# Substitutions in a minibinder against a YCII-related protein

The target was a bacterial YCII-related domain-containing protein.

Target sequence: MSDLPEITDAQMQEMLPSANPYSVVILRAGPKYGTAEAESVIWEHGRRNFALRAAGALSVVLPIIDDTDVCGVGIFDRDLQTTTALMEEDPGVMAGVFTFDVHPARGFPGDALPPEPV

Starting binder sequence: GLRRQLRAQRRRLKRVFKYKGVALDLIASYQGQVVQDAARVRAGINPARFRRRIRRDKRAIRRLKRKLGRLNKELRAVWAIIARLERLIAAQ

In silico complex, binder last:
């Protein structure tokens, strides 16, 4: 933390043009969040997330565990239009348990969640 | 006022429900690891290490189940308060 590696301007110039397009989904608590019915709907939302991961569409899914209205972040390997359509069919979104926003984004090569915590 | 109280209880509802979800996820995660580690012990794979982790995880599961009980009780209370506030506002 006190000893960050040096990054040169040349490394910056090499890294920036290699960024790839992605879509970021921000999932928030909707009007039906916290109702008795929401638990089974959230289970089906999670099932769909794993199906989207298996299909290669959802590269990262992060449930957010703080006390804000933000419930999750997803990184999609699809364009804005396709990602929006996928999210509109999410069972949590259709049931009003979640709302979502989609943002076009760029990711850098090598970005990944490590398979083991360091 | 009544509407301010309702907004505060709805924020509380979201927080309590989210913490319940976290507790459920952690319980399921520990339960899955216990099943996997039990198979490792039966296969003779580092059995002392995995027996220790099974014991640790089972203790964590018990603690989380107690927390889940408290969260469920609080959730039911919040639902009741919200229902009452909504009735009072509708009667205005």
């Amino acid at each position: 933390m006190s000893d960050l590696p040096e990054i040169t301007d040349a490394q910056m110039q090499e890294m920036l043009p290699s960024a790839n397009p992605y879509s970021v989904v921000i999932l928030r608590a909707g009007p039906k969040y916290g109702t008795a019915e929401a638990e089974s709907v959230i289970w089906e939302h999670g099932r769909r997330n794993f199906a989207l991961r298996a299909a290669g569409a959802l590269s990262v899914v992060l449930p957010i565990i703080d006390d804000t209205d933000v419930c999750g972040v997803g990184i999609f390997d699809r364009d804005l239009q396709t990602t929006t359509a996928l999210m509109e069919e999410d069972p949590g979104v259709m049931a009003g348990v979640f709302t979502f926003d989609v943002h076009p984004a760029r990711g850098f090569p090598g970005d990944a969640l490590p398979p083991e915590p360091v | 006022g009544l509407r301010r109280q309702l907004r505060a209880q709805r924020r509380r509802l979201k927080r309590v429900f989210k913490y319940k979800g976290v507790a459920l996820d952690l319980i399921a995660s520990y339960q899955g690891q216990v099943v996997q580690d039990a198979a490792r012990v039966r296969a003779g794979i580092n059995p002392a290490r995995f027996r220790r982790r099974i014991r640790r995880d089972k203790r964590a599961i018990r603690r989380l189940k107690r927390k889940l009980g408290r969260l469920n009780k609080e959730l039911r209370a919040v639902w009741a308060i919200i229902a009452r506030l909504e009735r009072l506002i509708a009667a205005q």

All structures and binding outcomes described here were computed predictions, not measurements.

## 1. L13→G and F17→N

The first candidate changed the starting binder by L13→G and F17→N, and predicted binding was far weaker. Both residues sat on binder helix 1, where L13 had rested on target G34 and the F17 ring had nestled among target Y33, G34, A38, E39 and I42. The candidate could not be placed confidently on the target. Lost nonpolar surface was a likely cause, though the two effects could not be separated.

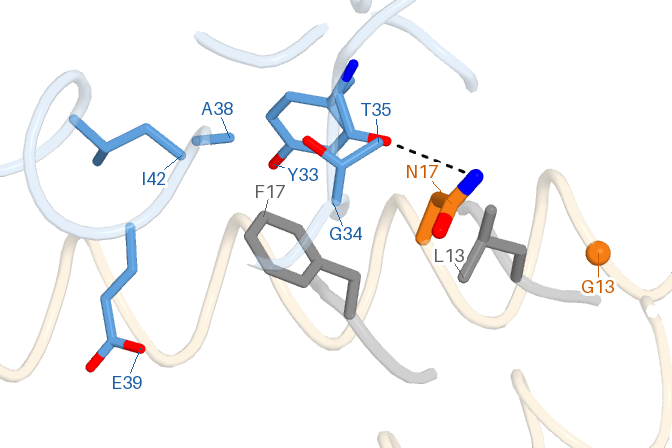
L13→G and F17→N, with old side chains in gray, new ones in orange, and target residues including Y33, G34 and I42 in blue. In every panel, a dashed line is a polar contact in that particular model; the text goes by what most predictions agree on, which may be fewer bonds.

## 2. R15→D

R15→D, also on helix 1, was predicted to diminish binding greatly. The arginine had lain against target D67, in a loop that also carried D66 and D69. No reliable pose emerged with aspartate, whose negative charge was probably repelled by this acidic stretch.

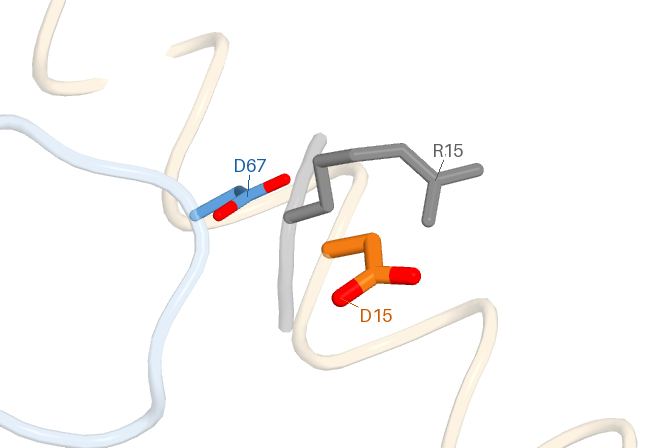
R15→D beside target D67.

## 3. K14→R and F17→N

Pairing K14→R with F17→N made predicted binding much weaker. Binder K14 had touched target A29 and Y33 and formed a salt bridge with D69; the new contacts were uncertain. Arginine kept the charge while asparagine gave up the aromatic ring, making F17→N the likelier culprit, although neither was tested alone.

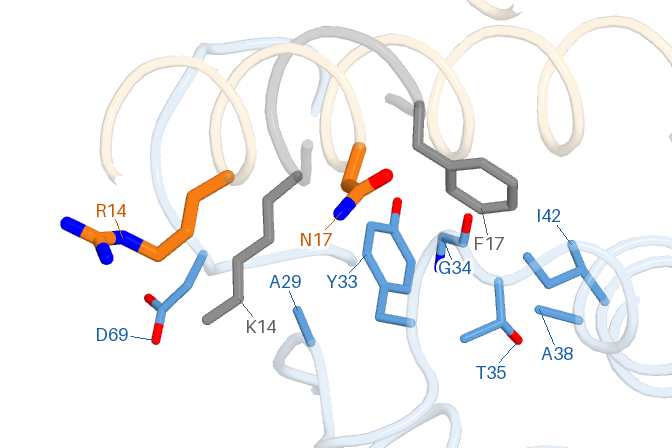
K14→R and F17→N with target A29, Y33, I42 and D69.

## 4. D25→F

With D25→F, predicted binding was essentially unchanged. The aspartate, further along helix 1, had made no lasting contact, whereas phenylalanine reached P63 on a target strand. Binder K18 also gained contact with target Y33, but binder R15 left target D67, so gains and losses may have cancelled. The starting design remained the running best.

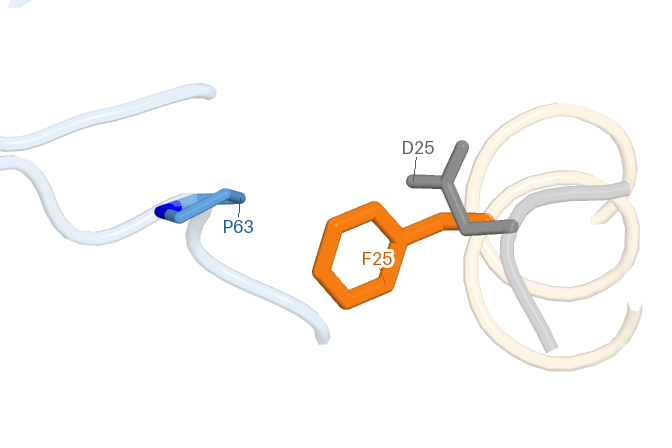
D25→F next to target P63.

## 5. K14→I and K18→R

Predicted binding fell sharply with K14→I and K18→R. Binder K18 had hydrogen-bonded to the backbone of target I64, D66, T68 and V70, leaned on I65 and formed a salt bridge with D66. The candidate had no dependable pose. Arginine's broad, flat tip may have fitted poorly in a loop that suited lysine's compact ammonium group, and isoleucine could not replace K14's salt bridge. Either change could have been responsible.

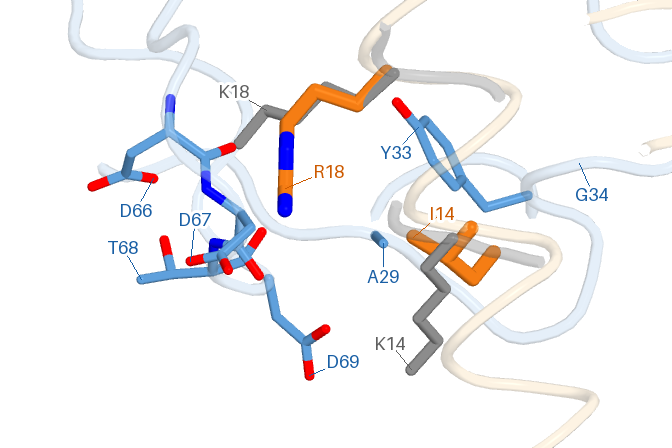
K14→I and K18→R overlaid on the earlier design's pose, near target Y33, D66 and D69.

## 6. K18→F

On its own, K18→F gave far weaker predicted binding. The lysine's hydrogen bonds to the target loop gave way to an unresolved interface. A phenylalanine side chain has no charge and cannot donate hydrogen bonds to backbone carbonyls, so the result suggested that these polar contacts anchored the binder.

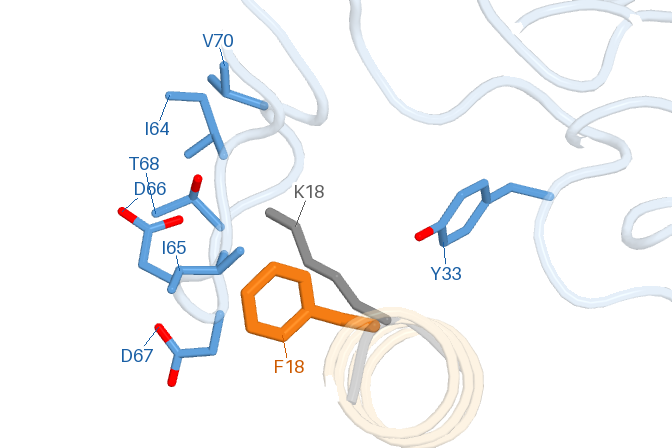
K18→F superimposed on the earlier design's pose, with target I64, D66, T68 and V70.

## 7. L13→A

L13→A left predicted binding about where it had been. Alanine only grazed target G34, where leucine had made fuller contact. Elsewhere, binder K18 met target Y33 and binder W79 met target T35, while binder K14 lost target A29. Leucine's bulk therefore seemed dispensable, but the substitution was not carried forward.

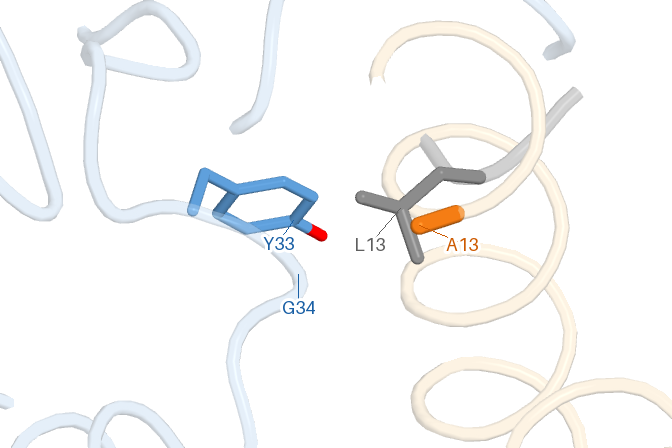
L13→A near target Y33 and G34.

## 8. L13→P

At the same position, L13→P was predicted to diminish binding. No trustworthy pose showed whether the contact with target G34 survived. Since alanine had been tolerated, the trouble probably lay in the backbone: proline lacks the amide hydrogen that helical hydrogen bonding requires, and it may have distorted helix 1.

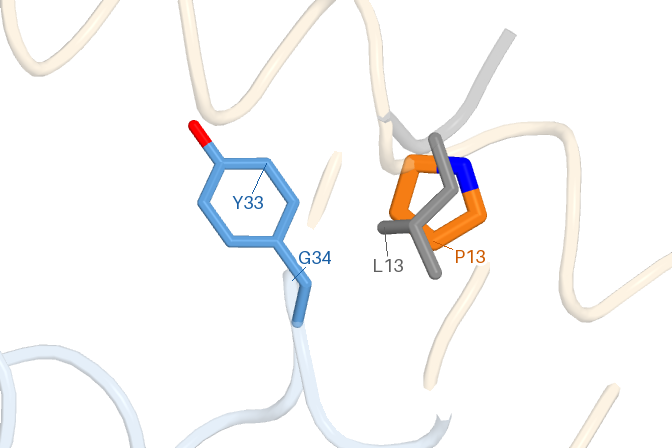
L13→P alongside target Y33 and G34.

## 9. R15→K and W79→Q

The candidate carrying R15→K and W79→Q had much weaker predicted binding. Binder R15 had contacted target D67, while W79, on binder helix 2, had hydrogen-bonded to the backbone of target G34 and rested on A36. Neither replacement could be positioned reliably. Because lysine preserved the charge, losing tryptophan's large ring was a plausible cause, but the pair left that unproven.

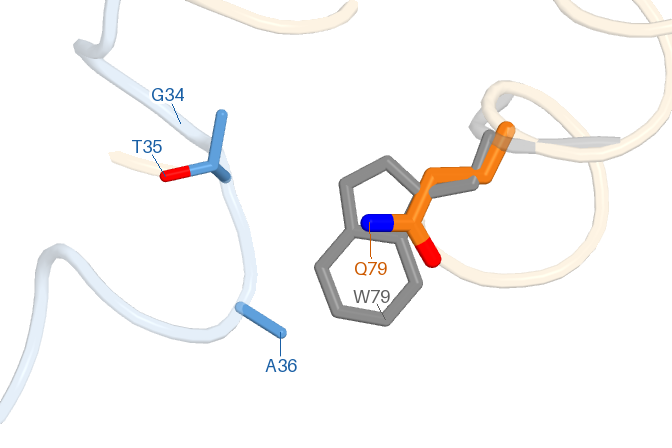
W79→Q laid onto the earlier design's pose, with target G34, T35 and A36.

## 10. F17→I and W79→G

Together, F17→I and W79→G were predicted to diminish binding severely. Both original rings had contacted the target loop around G34, and without them no convincing complex was modelled. Isoleucine is hydrophobic but branched and shorter than phenylalanine, and glycine has no side chain, so both may have left gaps.

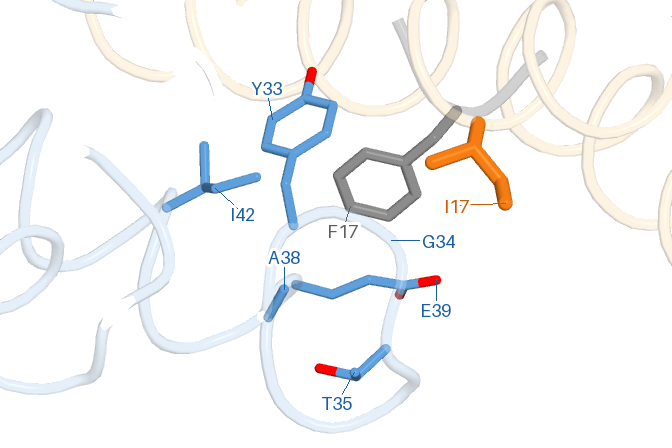
F17→I among target Y33, G34, A38, E39 and I42.

## 11. F17→T

F17→T alone was enough to make predicted binding far weaker. The ring had spanned the target's Y33 loop and neighbouring helix, whereas the threonine candidate found no clear placement. This isolated position 17 as important, presumably because a small polar side chain could not cover the same surface.

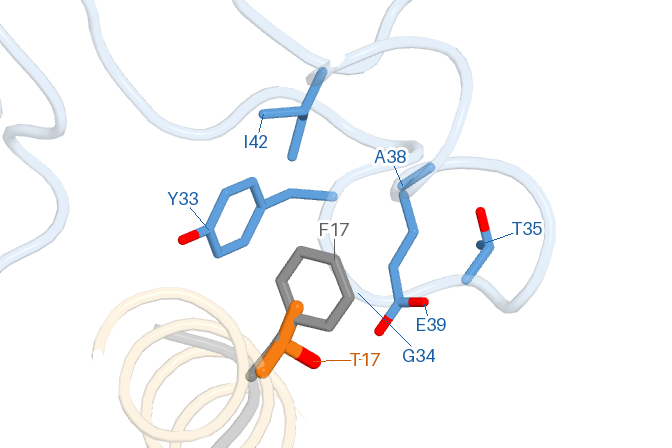
F17→T overlaid on the earlier design's pose, facing target Y33, A38 and I42.

## 12. F17→Y and K18→M

A large drop in predicted binding followed F17→Y and K18→M. Neither F17's packing nor K18's hold on the target loop had a confidently modelled counterpart. Methionine resembles lysine in length but lacks its charged tip, and tyrosine adds a hydroxyl that may have been hard to accommodate. Their shares were unknown, and the starting design was still the running best.

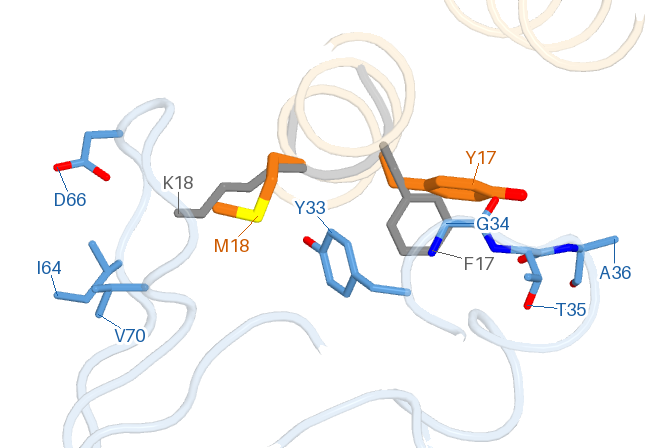
F17→Y and K18→M placed on the earlier design's pose, with target Y33, G34, I64 and D66.

## 13. G21→M

G21→M was predicted to boost binding. Glycine, a helical turn beyond binder F17, had made no steady contact, but methionine lay against E39 and I42 on the target helix. Binder K18 also picked up target Y33. The flexible nonpolar side chain probably extended the patch begun by F17, and replacing glycine may have steadied helix 1. This candidate became the running best.

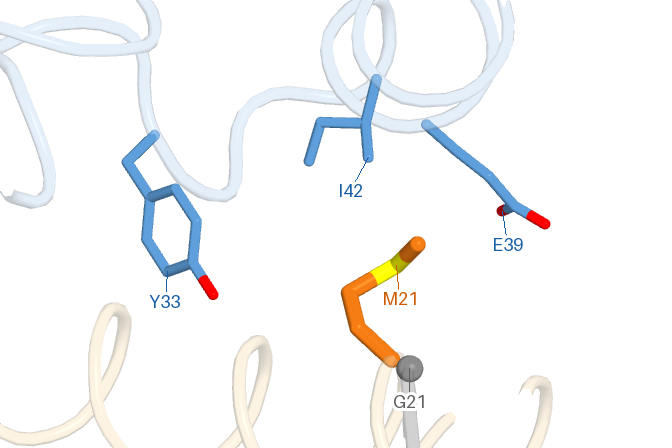
G21→M with target Y33, E39 and I42.

## 14. L24→F

Adding L24→F to the M21 design made predicted binding weaker. Leucine, on helix 1, had only brushed target E39, and phenylalanine made similarly marginal contact with target W43. These contacts did not explain the decline, and L24 was retained.

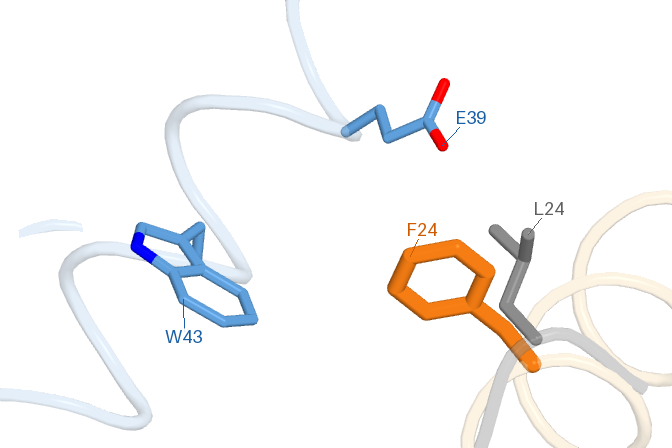
L24→F near target E39 and W43.

## 15. Y19→R and D25→F

When Y19→R and D25→F were added to helix 1 of the M21 design, predicted binding was stronger. Tyrosine had simply rested against target D67, whereas arginine formed a salt bridge with it. Position 25, previously without a stable partner, now covered target P63 and I65. Binder K18 also gained packing against target T68, and binder R49 and R53 formed salt bridges with target E116.

Matching charge to an acidic loop and a ring to nonpolar residues could both have helped. D25→F had been neutral alone, but that was without M21, so neither substitution could take sole credit. Both were carried into the new running best.

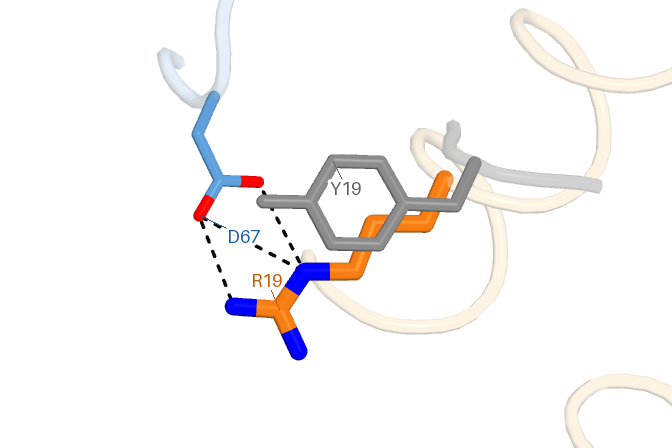
Y19→R beside target D67.

## 16. F17→L

Against this running best, F17→L gave much weaker predicted binding. Leucine kept target Y33 and G34 but no longer reached A38, E39 or I42. Among other shifts, binder K14 lost target Y33, and binder K18 lost its hydrogen bond to target I64. New contacts, including K18 with target C71, evidently did not compensate. Hydrophobicity without the ring's reach seemed insufficient, and F17 stayed.

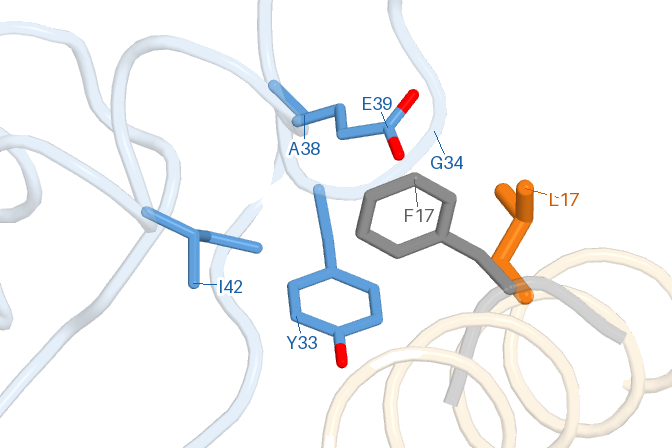
F17→L with target Y33, G34, A38, E39 and I42.

## 17. F17→W

The substitution F17→W was predicted to diminish binding greatly. Tryptophan retained target Y33, G34, A38 and E39 but missed I42. Binder M21 lost target E39 and binder F25 lost target I65, although binder R49 gained hydrogen bonds to the backbone of target P117 and V118. The larger ring may have nudged helix 1 out of its close fit, and it was not kept.

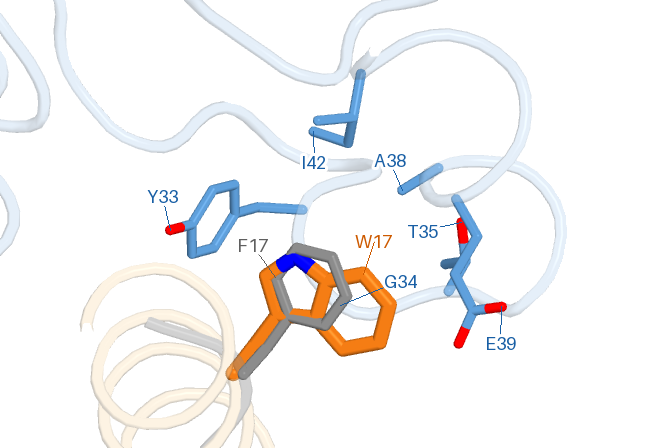
F17→W among target Y33, G34, A38, E39 and I42.

## The resulting design and what the target favored

The best design overall was candidate 15, carrying Y19→R, G21→M and D25→F. Its interface was modelled confidently, and its predicted binding was far stronger than that of the start.

Final binder sequence: GLRRQLRAQRRRLKRVFKRKMVALFLIASYQGQVVQDAARVRAGINPARFRRRIRRDKRAIRRLKRKLGRLNKELRAVWAIIARLERLIAAQ

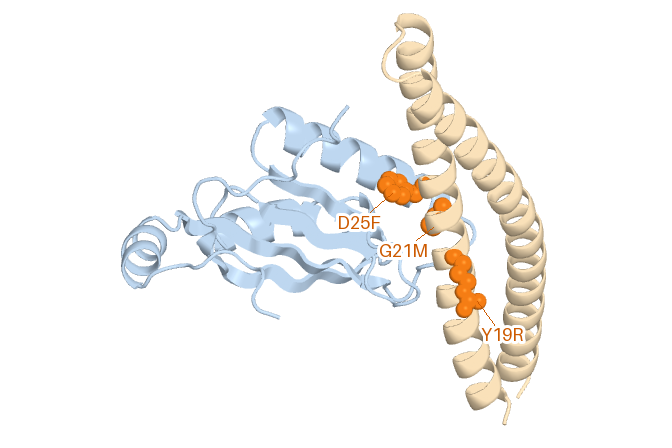
The final complex, with the target in pale blue, the binder in pale orange and the side chains that differ from the start as orange spheres.

The predictions favored a binder anchored by phenylalanine at 17, fitted between target Y33 and I42, and lysine at 18, bonded to the target loop from I64 to V70. Nonpolar side chains extended this face, with binder M21 on the target helix and binder V22 and F25 around target I65. Positive charges suited the acidic surroundings: binder R19 paired with target D67, K20 with target E39, and R40, R49 and R53 with target E116. Binder K14 and W79 held the target's Y33 to A36 loop, though neither was changed alone, and binder position 13 accepted leucine or alanine.

The predictions disfavored proline at binder position 13, aspartate at 15 and phenylalanine at 24. Above all, they favored leaving F17 and K18 in place, since every candidate that replaced either, even with a chemically similar residue, had far weaker predicted binding.